Designing a minibinder for an acyl carrier protein

The binder covers a patch of helices and loops on an acyl carrier protein from an unclassified Crossiella, a surface where hydrophobic side chains lie among acidic ones. The binder has 71 residues and meets this patch with an N-terminal loop and two helices. All structures and binding effects described here come from computation, not from measurement.

Target sequence, possibly one domain of the protein: MSTVDTLDSYRQELLDTVAEILGDKVQPDDHFLDVRGDSLTAAIINDRLIATRGCGVELSLFFESETLGELADHWASLVTEAKAAESEAVNHG

Starting binder: SRRRLRREDLEQIAEQAAERLKEYKDSGDLEKALRKLRKAQAELLKESEGADEYEVERFVKEVLKRYREAQ

Predicted structure:
Amino acid sequence: MSTVDTLDSYRQELLDTVAEILGDKVQPDDHFLDVRGDSLTAAIINDRLIATRGCGVELSLFFESETLGELADHWASLVTEAKAAESEAVNHG
Amino acid sequence: SRRRLRREDLEQIAEQAAERLKEYKDSGDLEKALRKLRKAQAELLKESEGADEYEVERFVKEVLKRYREAQ
Repeated sequence: MSTVDTLDSYRQELLDTVAEILGDKVQPDDHFLDVRGDSLTAAIINDRLIATRGCGVELSLFFESETLGELADHWASLVTEAKAAESEAVNHG
Repeated sequence: SRRRLRREDLEQIAEQAAERLKEYKDSGDLEKALRKLRKAQAELLKESEGADEYEVERFVKEVLKRYREAQ
């Protein structure tokens, strides 16, 4: 049951969101600037990620990550941590 | 490892933002995009190098200048 919510699915979700907002395909090895990313689209993508999963990243990370794959790894980790913390809160109270 | 943004990076971000703004054909949509861009640039610069309001204002003005020249 958890295979749908694996780290890989979160990584792909970020990449899909980037591709959707930019209107073009992207690869994990791409840098955000190399796929015509900019501060406006970074903010739009991040707002989408927050709306969907409750967390985003610092906007600078879109540009300071060497690749979208590294960005996706970071975000997937945050989502996983947030879900773990949510489960703990439900169990205790 | 995380690499700090340099002036070259900020100029490229401005260029690409100006190109992105061309996609907004409705004046209402463009106004919303400009407000979002201004907030995003301020946040980006604060996160990157602690830029002050003067640098944010200059950067946003540069993006708008490039957008107007492309019209």

Each round mutates the working design, meaning the best binder so far, and is compared with it.

Round 1 combines Leu5Phe and Arg20Tyr. The binder's loop residue Leu5 rests on target Phe63 and Glu64, while Arg20, in the first helix, forms a salt bridge with target Asp38, lies against Thr41 and hydrogen-bonds to the backbone of Arg36. How does this variant bind compared with the working design?

Prediction: Much more weakly, with no reliable bound structure. Tyrosine cannot replace the salt bridge and phenylalanine may crowd the loop, but either mutation could be responsible.

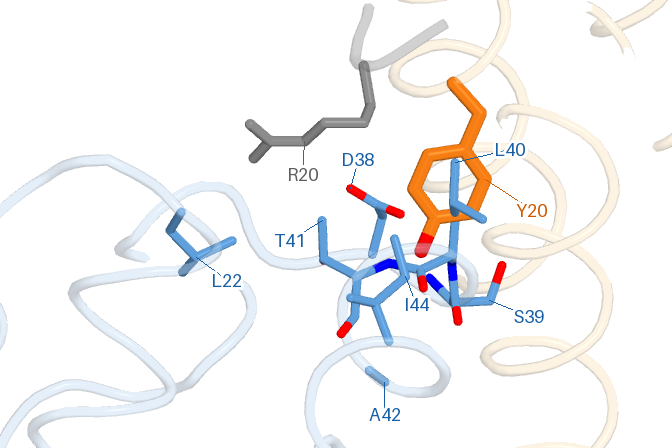
Arg20Tyr overlaid on the earlier pose near target Asp38, Leu40 and Thr41, with the old side chain gray, the new one orange and target residues blue. Each close-up shows one of several predicted models, with close polar atoms joined by dashes; a bond that most other predictions lack is treated as absent in the text.

Round 2 makes Leu37Met in the binder's second helix, where the leucine sits against target Leu40. Would this tighten or loosen the grip?

Prediction: Neither, likely, so the working design stays. Methionine only grazes target Ser39 and Leu40. Elsewhere, binder Arg3 settles against target Glu64, and binder Leu5 loses its backbone hydrogen bond to that residue. A flexible hydrophobic side chain of similar size seems an adequate substitute.

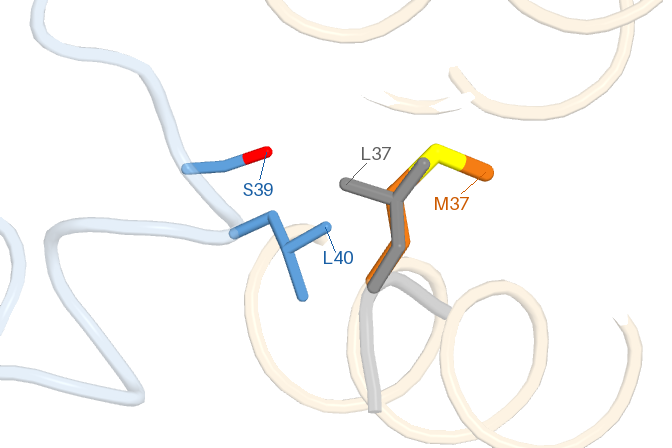
Leu37Met beside target Ser39 and Leu40.

Round 3 tries Arg4Asn in the binder's loop, where the arginine just brushes target Glu64. Would you expect this to loosen the hold?

Prediction: Yes, greatly, and no dependable pose emerges. So faint a contact does not explain the loss, though removing a positive charge near an acidic surface may contribute.

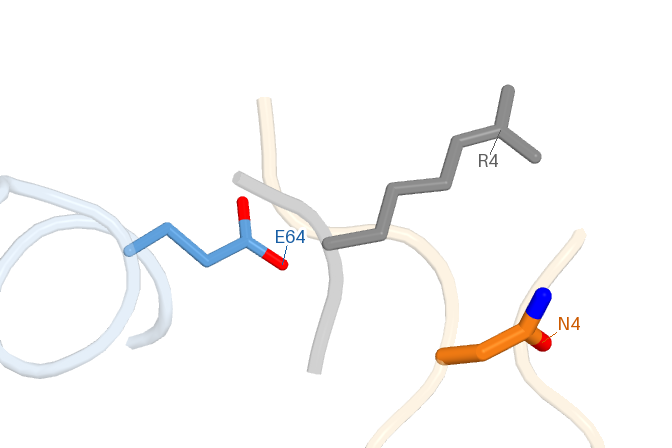
Arg4Asn overlaid on the earlier pose near target Glu64.

Round 4 introduces Ala33Gly in the binder's second helix, at an alanine in marginal contact with target Leu40. Is this likely to strengthen binding?

Prediction: No, it probably weakens it a great deal. Glycine keeps the same light contact, so the interface offers little explanation. Its poor helix propensity may unsettle the binder itself.

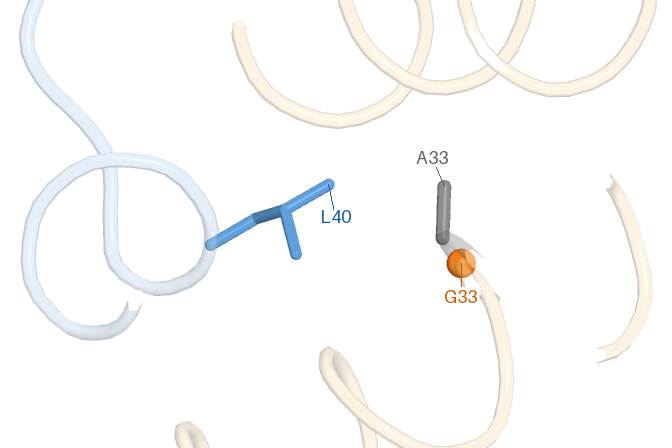
Ala33Gly beside target Leu40.

Round 5 pairs Arg20Glu with Lys36Leu. Binder Arg20 is the partner of target Asp38, and binder Lys36, in the second helix, lies across target Leu40, Ala43 and Ile44 and forms a salt bridge with Asp47. Is the variant affinity-enhancing, affinity-reducing or neutral?

Prediction: Strongly affinity-reducing, with no credible placement on the target. Both salt-bridging side chains are gone, and glutamate would bring a negative charge toward Asp38. Repulsion is plausible, but the leucine's own effect remains unknown.

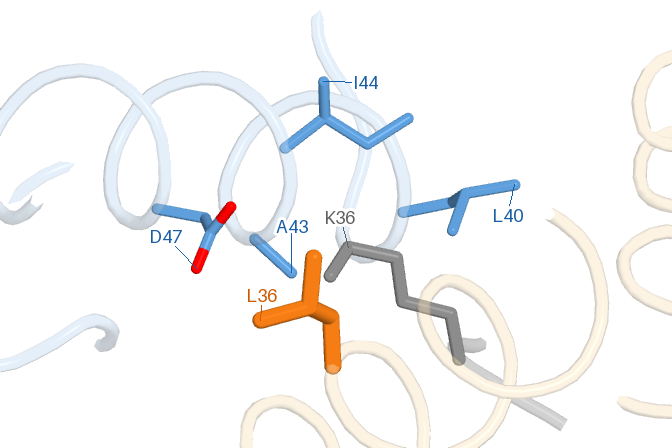
Lys36Leu with target Leu40, Ala43, Ile44 and Asp47.

Round 6 brings Arg2Leu and Glu23Lys. In the binder's loop, Arg2 forms salt bridges with target Glu58 and Glu64, hydrogen-bonds to Ser60 and leans on Leu61. Binder Glu23, in the first helix, pairs with target Arg36. Will these mutations let the binder engage more strongly?

Prediction: No, far less strongly, and the model finds no convincing complex. Leucine cannot make arginine's polar contacts, and lysine would face a like charge. Either could account for the loss.

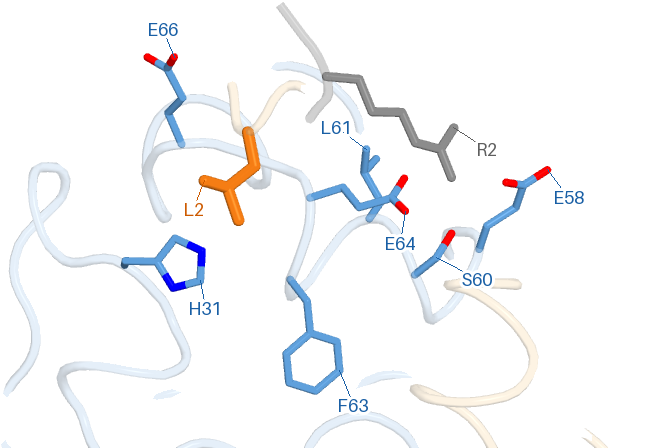
Arg2Leu overlaid on the earlier pose near target Glu58, Ser60, Leu61 and Glu64.

Round 7 joins Leu5Phe to Gln16Glu. Binder Leu5 covers target Phe63 and Glu64, and Gln16, in the first helix, hydrogen-bonds to the backbone of target Gly37. How does this variant's binding compare with the working design's?

Prediction: It is much weaker, and the pose is unresolved. Glutamate lacks glutamine's hydrogen-bond donor and adds negative charge near target Asp38. Leu5Phe is also suspect, since it is shared with round 1, but it has not been tested alone.

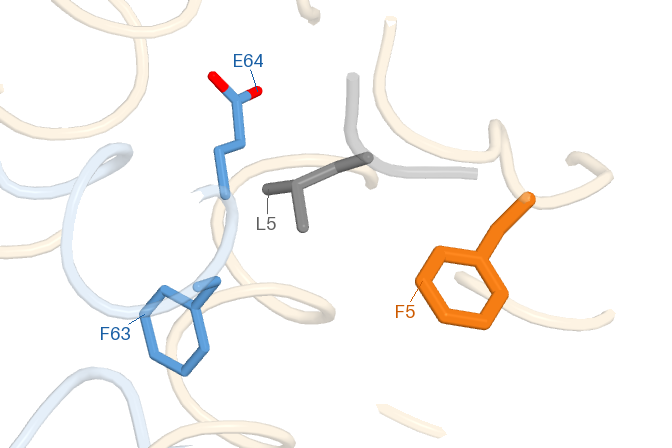
Leu5Phe overlaid on the earlier pose near target Phe63 and Glu64.

Round 8 makes Arg3Lys at a binder loop residue whose backbone hydrogen-bonds to the backbone of target Glu64. Would the grip tighten or loosen?

Prediction: It loosens sharply, leaving no trustworthy pose. Lysine retains both the charge and the backbone groups, so the original contact does not explain this. Arginine's broader, flat tip may matter.

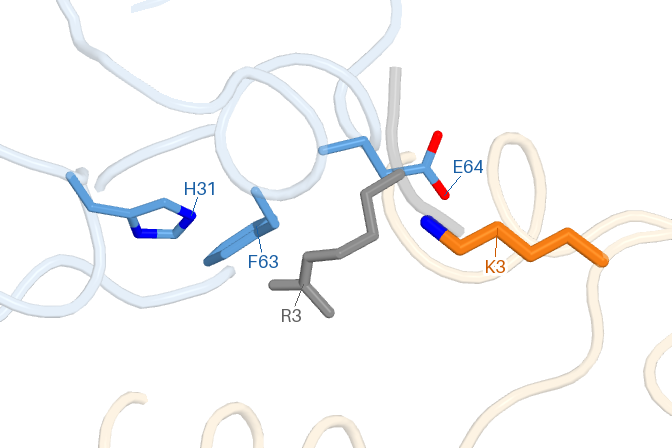
Arg3Lys overlaid on the earlier pose near target His31, Phe63 and Glu64.

Round 9 combines Arg2Gln and Glu43Met. Binder Arg2 links target Glu58 and Glu64, while Glu43, in the second helix, rests against target Leu59. Would you expect a looser hold?

Prediction: Yes, much looser, with no well-defined binding position. Methionine looks a reasonable neighbor for leucine, whereas glutamine cannot form salt bridges. Together with round 6, this suggests that position 2 needs its charge, although neither round isolates it.

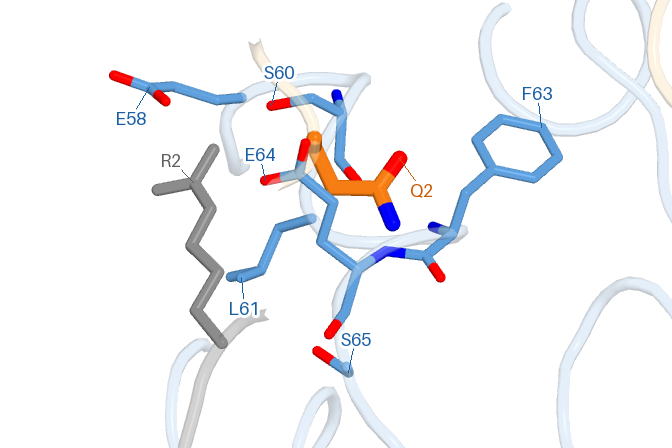
Arg2Gln overlaid on the earlier pose near target Glu58, Ser60 and Glu64.

Round 10 tries Leu5Gly, at the binder leucine that lies on target Phe63 and Glu64 and hydrogen-bonds to the latter through its backbone. Is stronger binding likely?

Prediction: No, binding is probably far weaker, and the binder cannot be placed with confidence. Glycine removes the hydrophobic cover for Phe63 and makes the loop more flexible. Since the phenylalanine variants also fare badly, leucine's particular size and shape may be what fits.

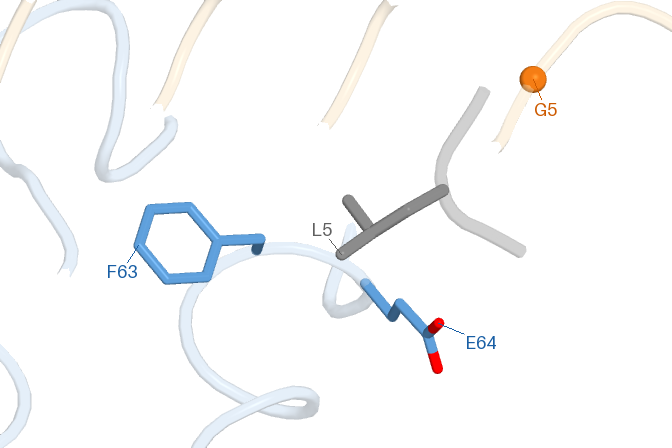
Leu5Gly overlaid on the earlier pose near target Phe63 and Glu64.

Round 11 introduces Ala33Leu, at the binder alanine that skims target Leu40. Does it class as affinity-enhancing, affinity-reducing or neutral?

Prediction: Affinity-reducing, by a wide margin. Leucine still only skims Leu40, although a backbone hydrogen bond appears between binder Ser1 and target Glu66. The contacts do not explain the drop. With glycine also disfavored, alanine may best suit the binder's own helix packing.

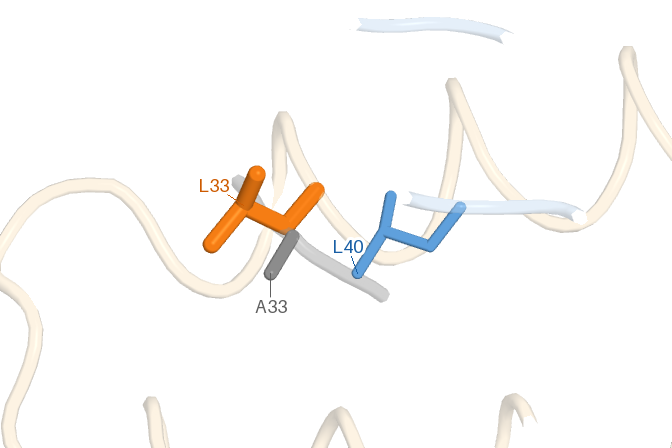
Ala33Leu beside target Leu40.

Round 12 pairs Lys36Ile with Gln41Ser, both in the second helix. Binder Lys36 stretches over target Leu40, Ala43 and Ile44 to a salt bridge with Asp47, and binder Gln41 presses on target Ser39 and hydrogen-bonds to it. Will the binder engage more strongly?

Prediction: Yes, more strongly, and both mutations enter the working design. Isoleucine sits on Leu40 and Ile44 without the salt bridge, and serine hardly reaches Ser39. Binder Arg3 gains a hydrogen bond to target His31 and packing against Glu64, binder Arg20 meets Leu40, and Leu5 loses its backbone hydrogen bond. A better hydrophobic match or more room around Ser39 could explain the gain, but the credit cannot be divided. The similar leucine at position 36 in round 5 may have been masked by Arg20Glu.

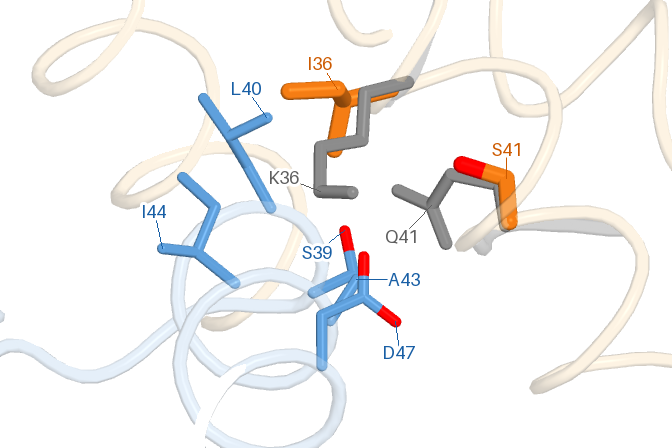
Lys36Ile and Gln41Ser with target Ser39, Leu40, Ala43, Ile44 and Asp47.

Round 13 makes Ser41Asn, at the binder serine now lightly touching target Ser39. How does this variant bind relative to the working design?

Prediction: Much more weakly, even though asparagine forms a hydrogen bond with Ser39. The site may favor a small side chain over an amide, which would also fit the replacement of glutamine in round 12. An added hydrogen bond need not repay the cost of crowding or burying a polar group.

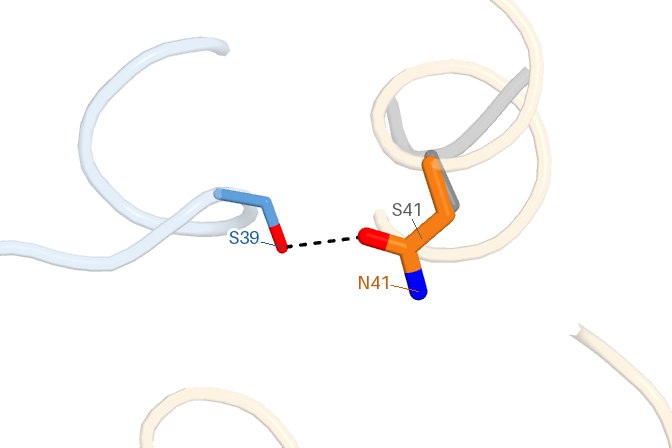
Ser41Asn beside target Ser39.

Round 14 combines Arg4His and Ile13Phe. Binder Arg4 grazes target Glu64, while Ile13, in the first helix, nestles among target Leu33, Asp38, Ser39 and Phe63. Would these tighten or loosen the grip?

Prediction: Loosen it severely, with no reliable complex. A phenyl ring may be too large for the isoleucine's niche. However, replacing Arg4 was enough for a large predicted loss in round 3, so the ring cannot be singled out.

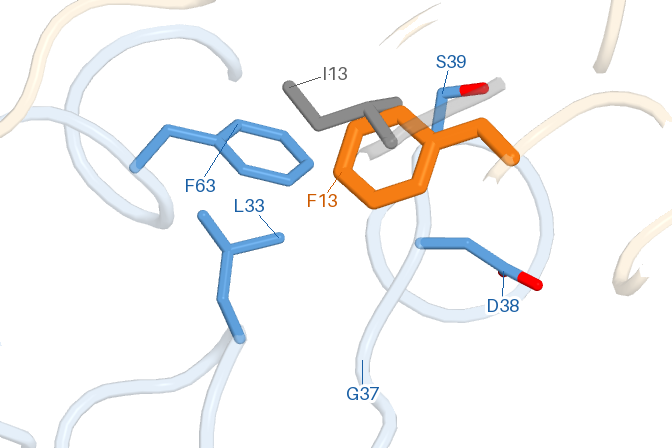
Ile13Phe among target Leu33, Gly37, Asp38, Ser39 and Phe63.

Round 15 tries Ala33Val, at the binder alanine on the fringe of target Leu40. Would you expect the hold to loosen?

Prediction: Yes, drastically, and the pose becomes uncertain. Smaller and larger replacements have now both fared badly. The likely explanation is that this spot needs a side chain that is both compact and helix-favoring, and branched valine fits that description poorly.

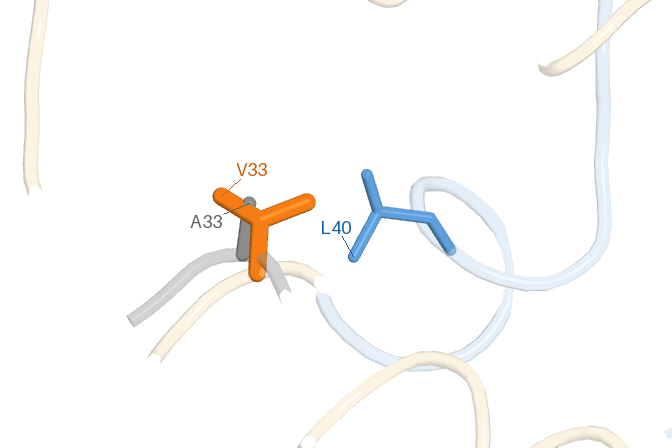
Ala33Val overlaid on the earlier pose near target Leu40.

Round 16 introduces Tyr24Phe in the binder's first helix, where the tyrosine lies against target Leu40. Is this likely to strengthen binding?

Prediction: Yes, likely, and the mutation joins the working design. The ring now contacts both Leu40 and Ile44, and binder Leu37 packs against Leu40. Binder Arg20 moves away from target Leu40 and the like-charged Arg36, while binder Glu23 loses its salt bridge to Arg36. Removing the hydroxyl probably lets the ring settle better on this nonpolar patch.

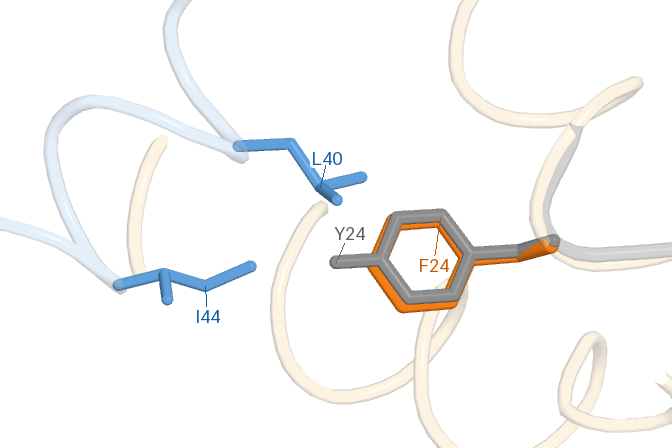
Tyr24Phe with target Leu40 and Ile44.

Round 17 makes Leu37Val, at the second-helix binder leucine that contacts target Leu40. Is it affinity-enhancing, affinity-reducing or neutral?

Prediction: Affinity-reducing, so leucine stays. Valine still lies against Leu40, so no lost contact explains the result. Given that methionine was tolerated, valine's shorter reach or lower helix propensity may be the cause.

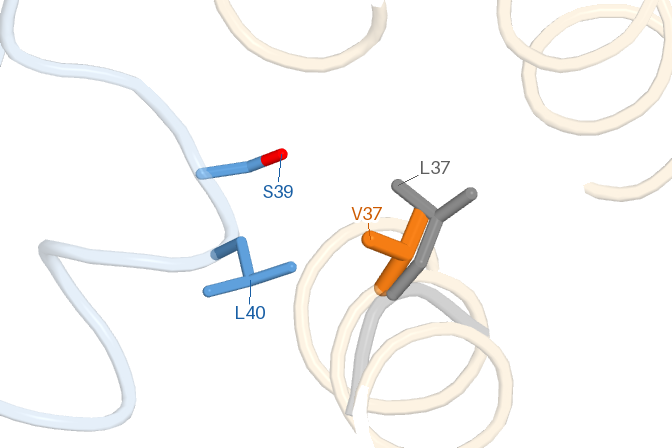
Leu37Val beside target Ser39 and Leu40.

The best design overall is the one from round 16, carrying Tyr24Phe, Lys36Ile and Gln41Ser. It has a confidently modelled interface and is predicted to bind far better than the starting binder.

Final binder: SRRRLRREDLEQIAEQAAERLKEFKDSGDLEKALRILRKASAELLKESEGADEYEVERFVKEVLKRYREAQ

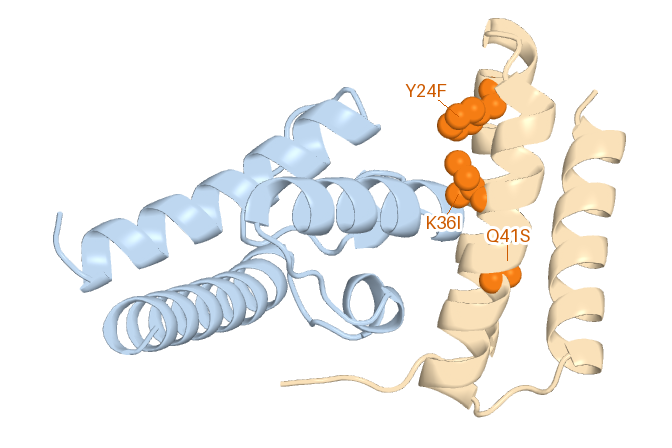
The final complex, with the target pale blue, the binder pale orange and side chains that differ from the start as orange spheres.

What does this target want from a binder? The predictions favor hydrophobic cover for target Leu40 and Ile44, supplied by binder Phe24 and Ile36, with leucine or a similarly long side chain at 37. Around target Phe63, they favor keeping binder Leu5, Ile13 and Leu44, though the last was never varied. Near the target's acidic residues they favor arginine: binder Arg2 at Glu58 and Glu64, Arg3 and Arg4 by Glu64, and Arg20 at Asp38. The evidence for Arg2, Ile13 and Arg20 comes only from paired mutations.

The predictions also favor small residues at binder positions 33 and 41, specifically alanine and serine. They argue against stripping arginines from the loop, placing glycine at 5 or 33, or putting valine at 33 or 37, and they suggest caution with new acidic groups near target Asp38. On this surface, a close nonpolar fit appears to be worth more than an extra polar contact around target Ser39 and Leu40.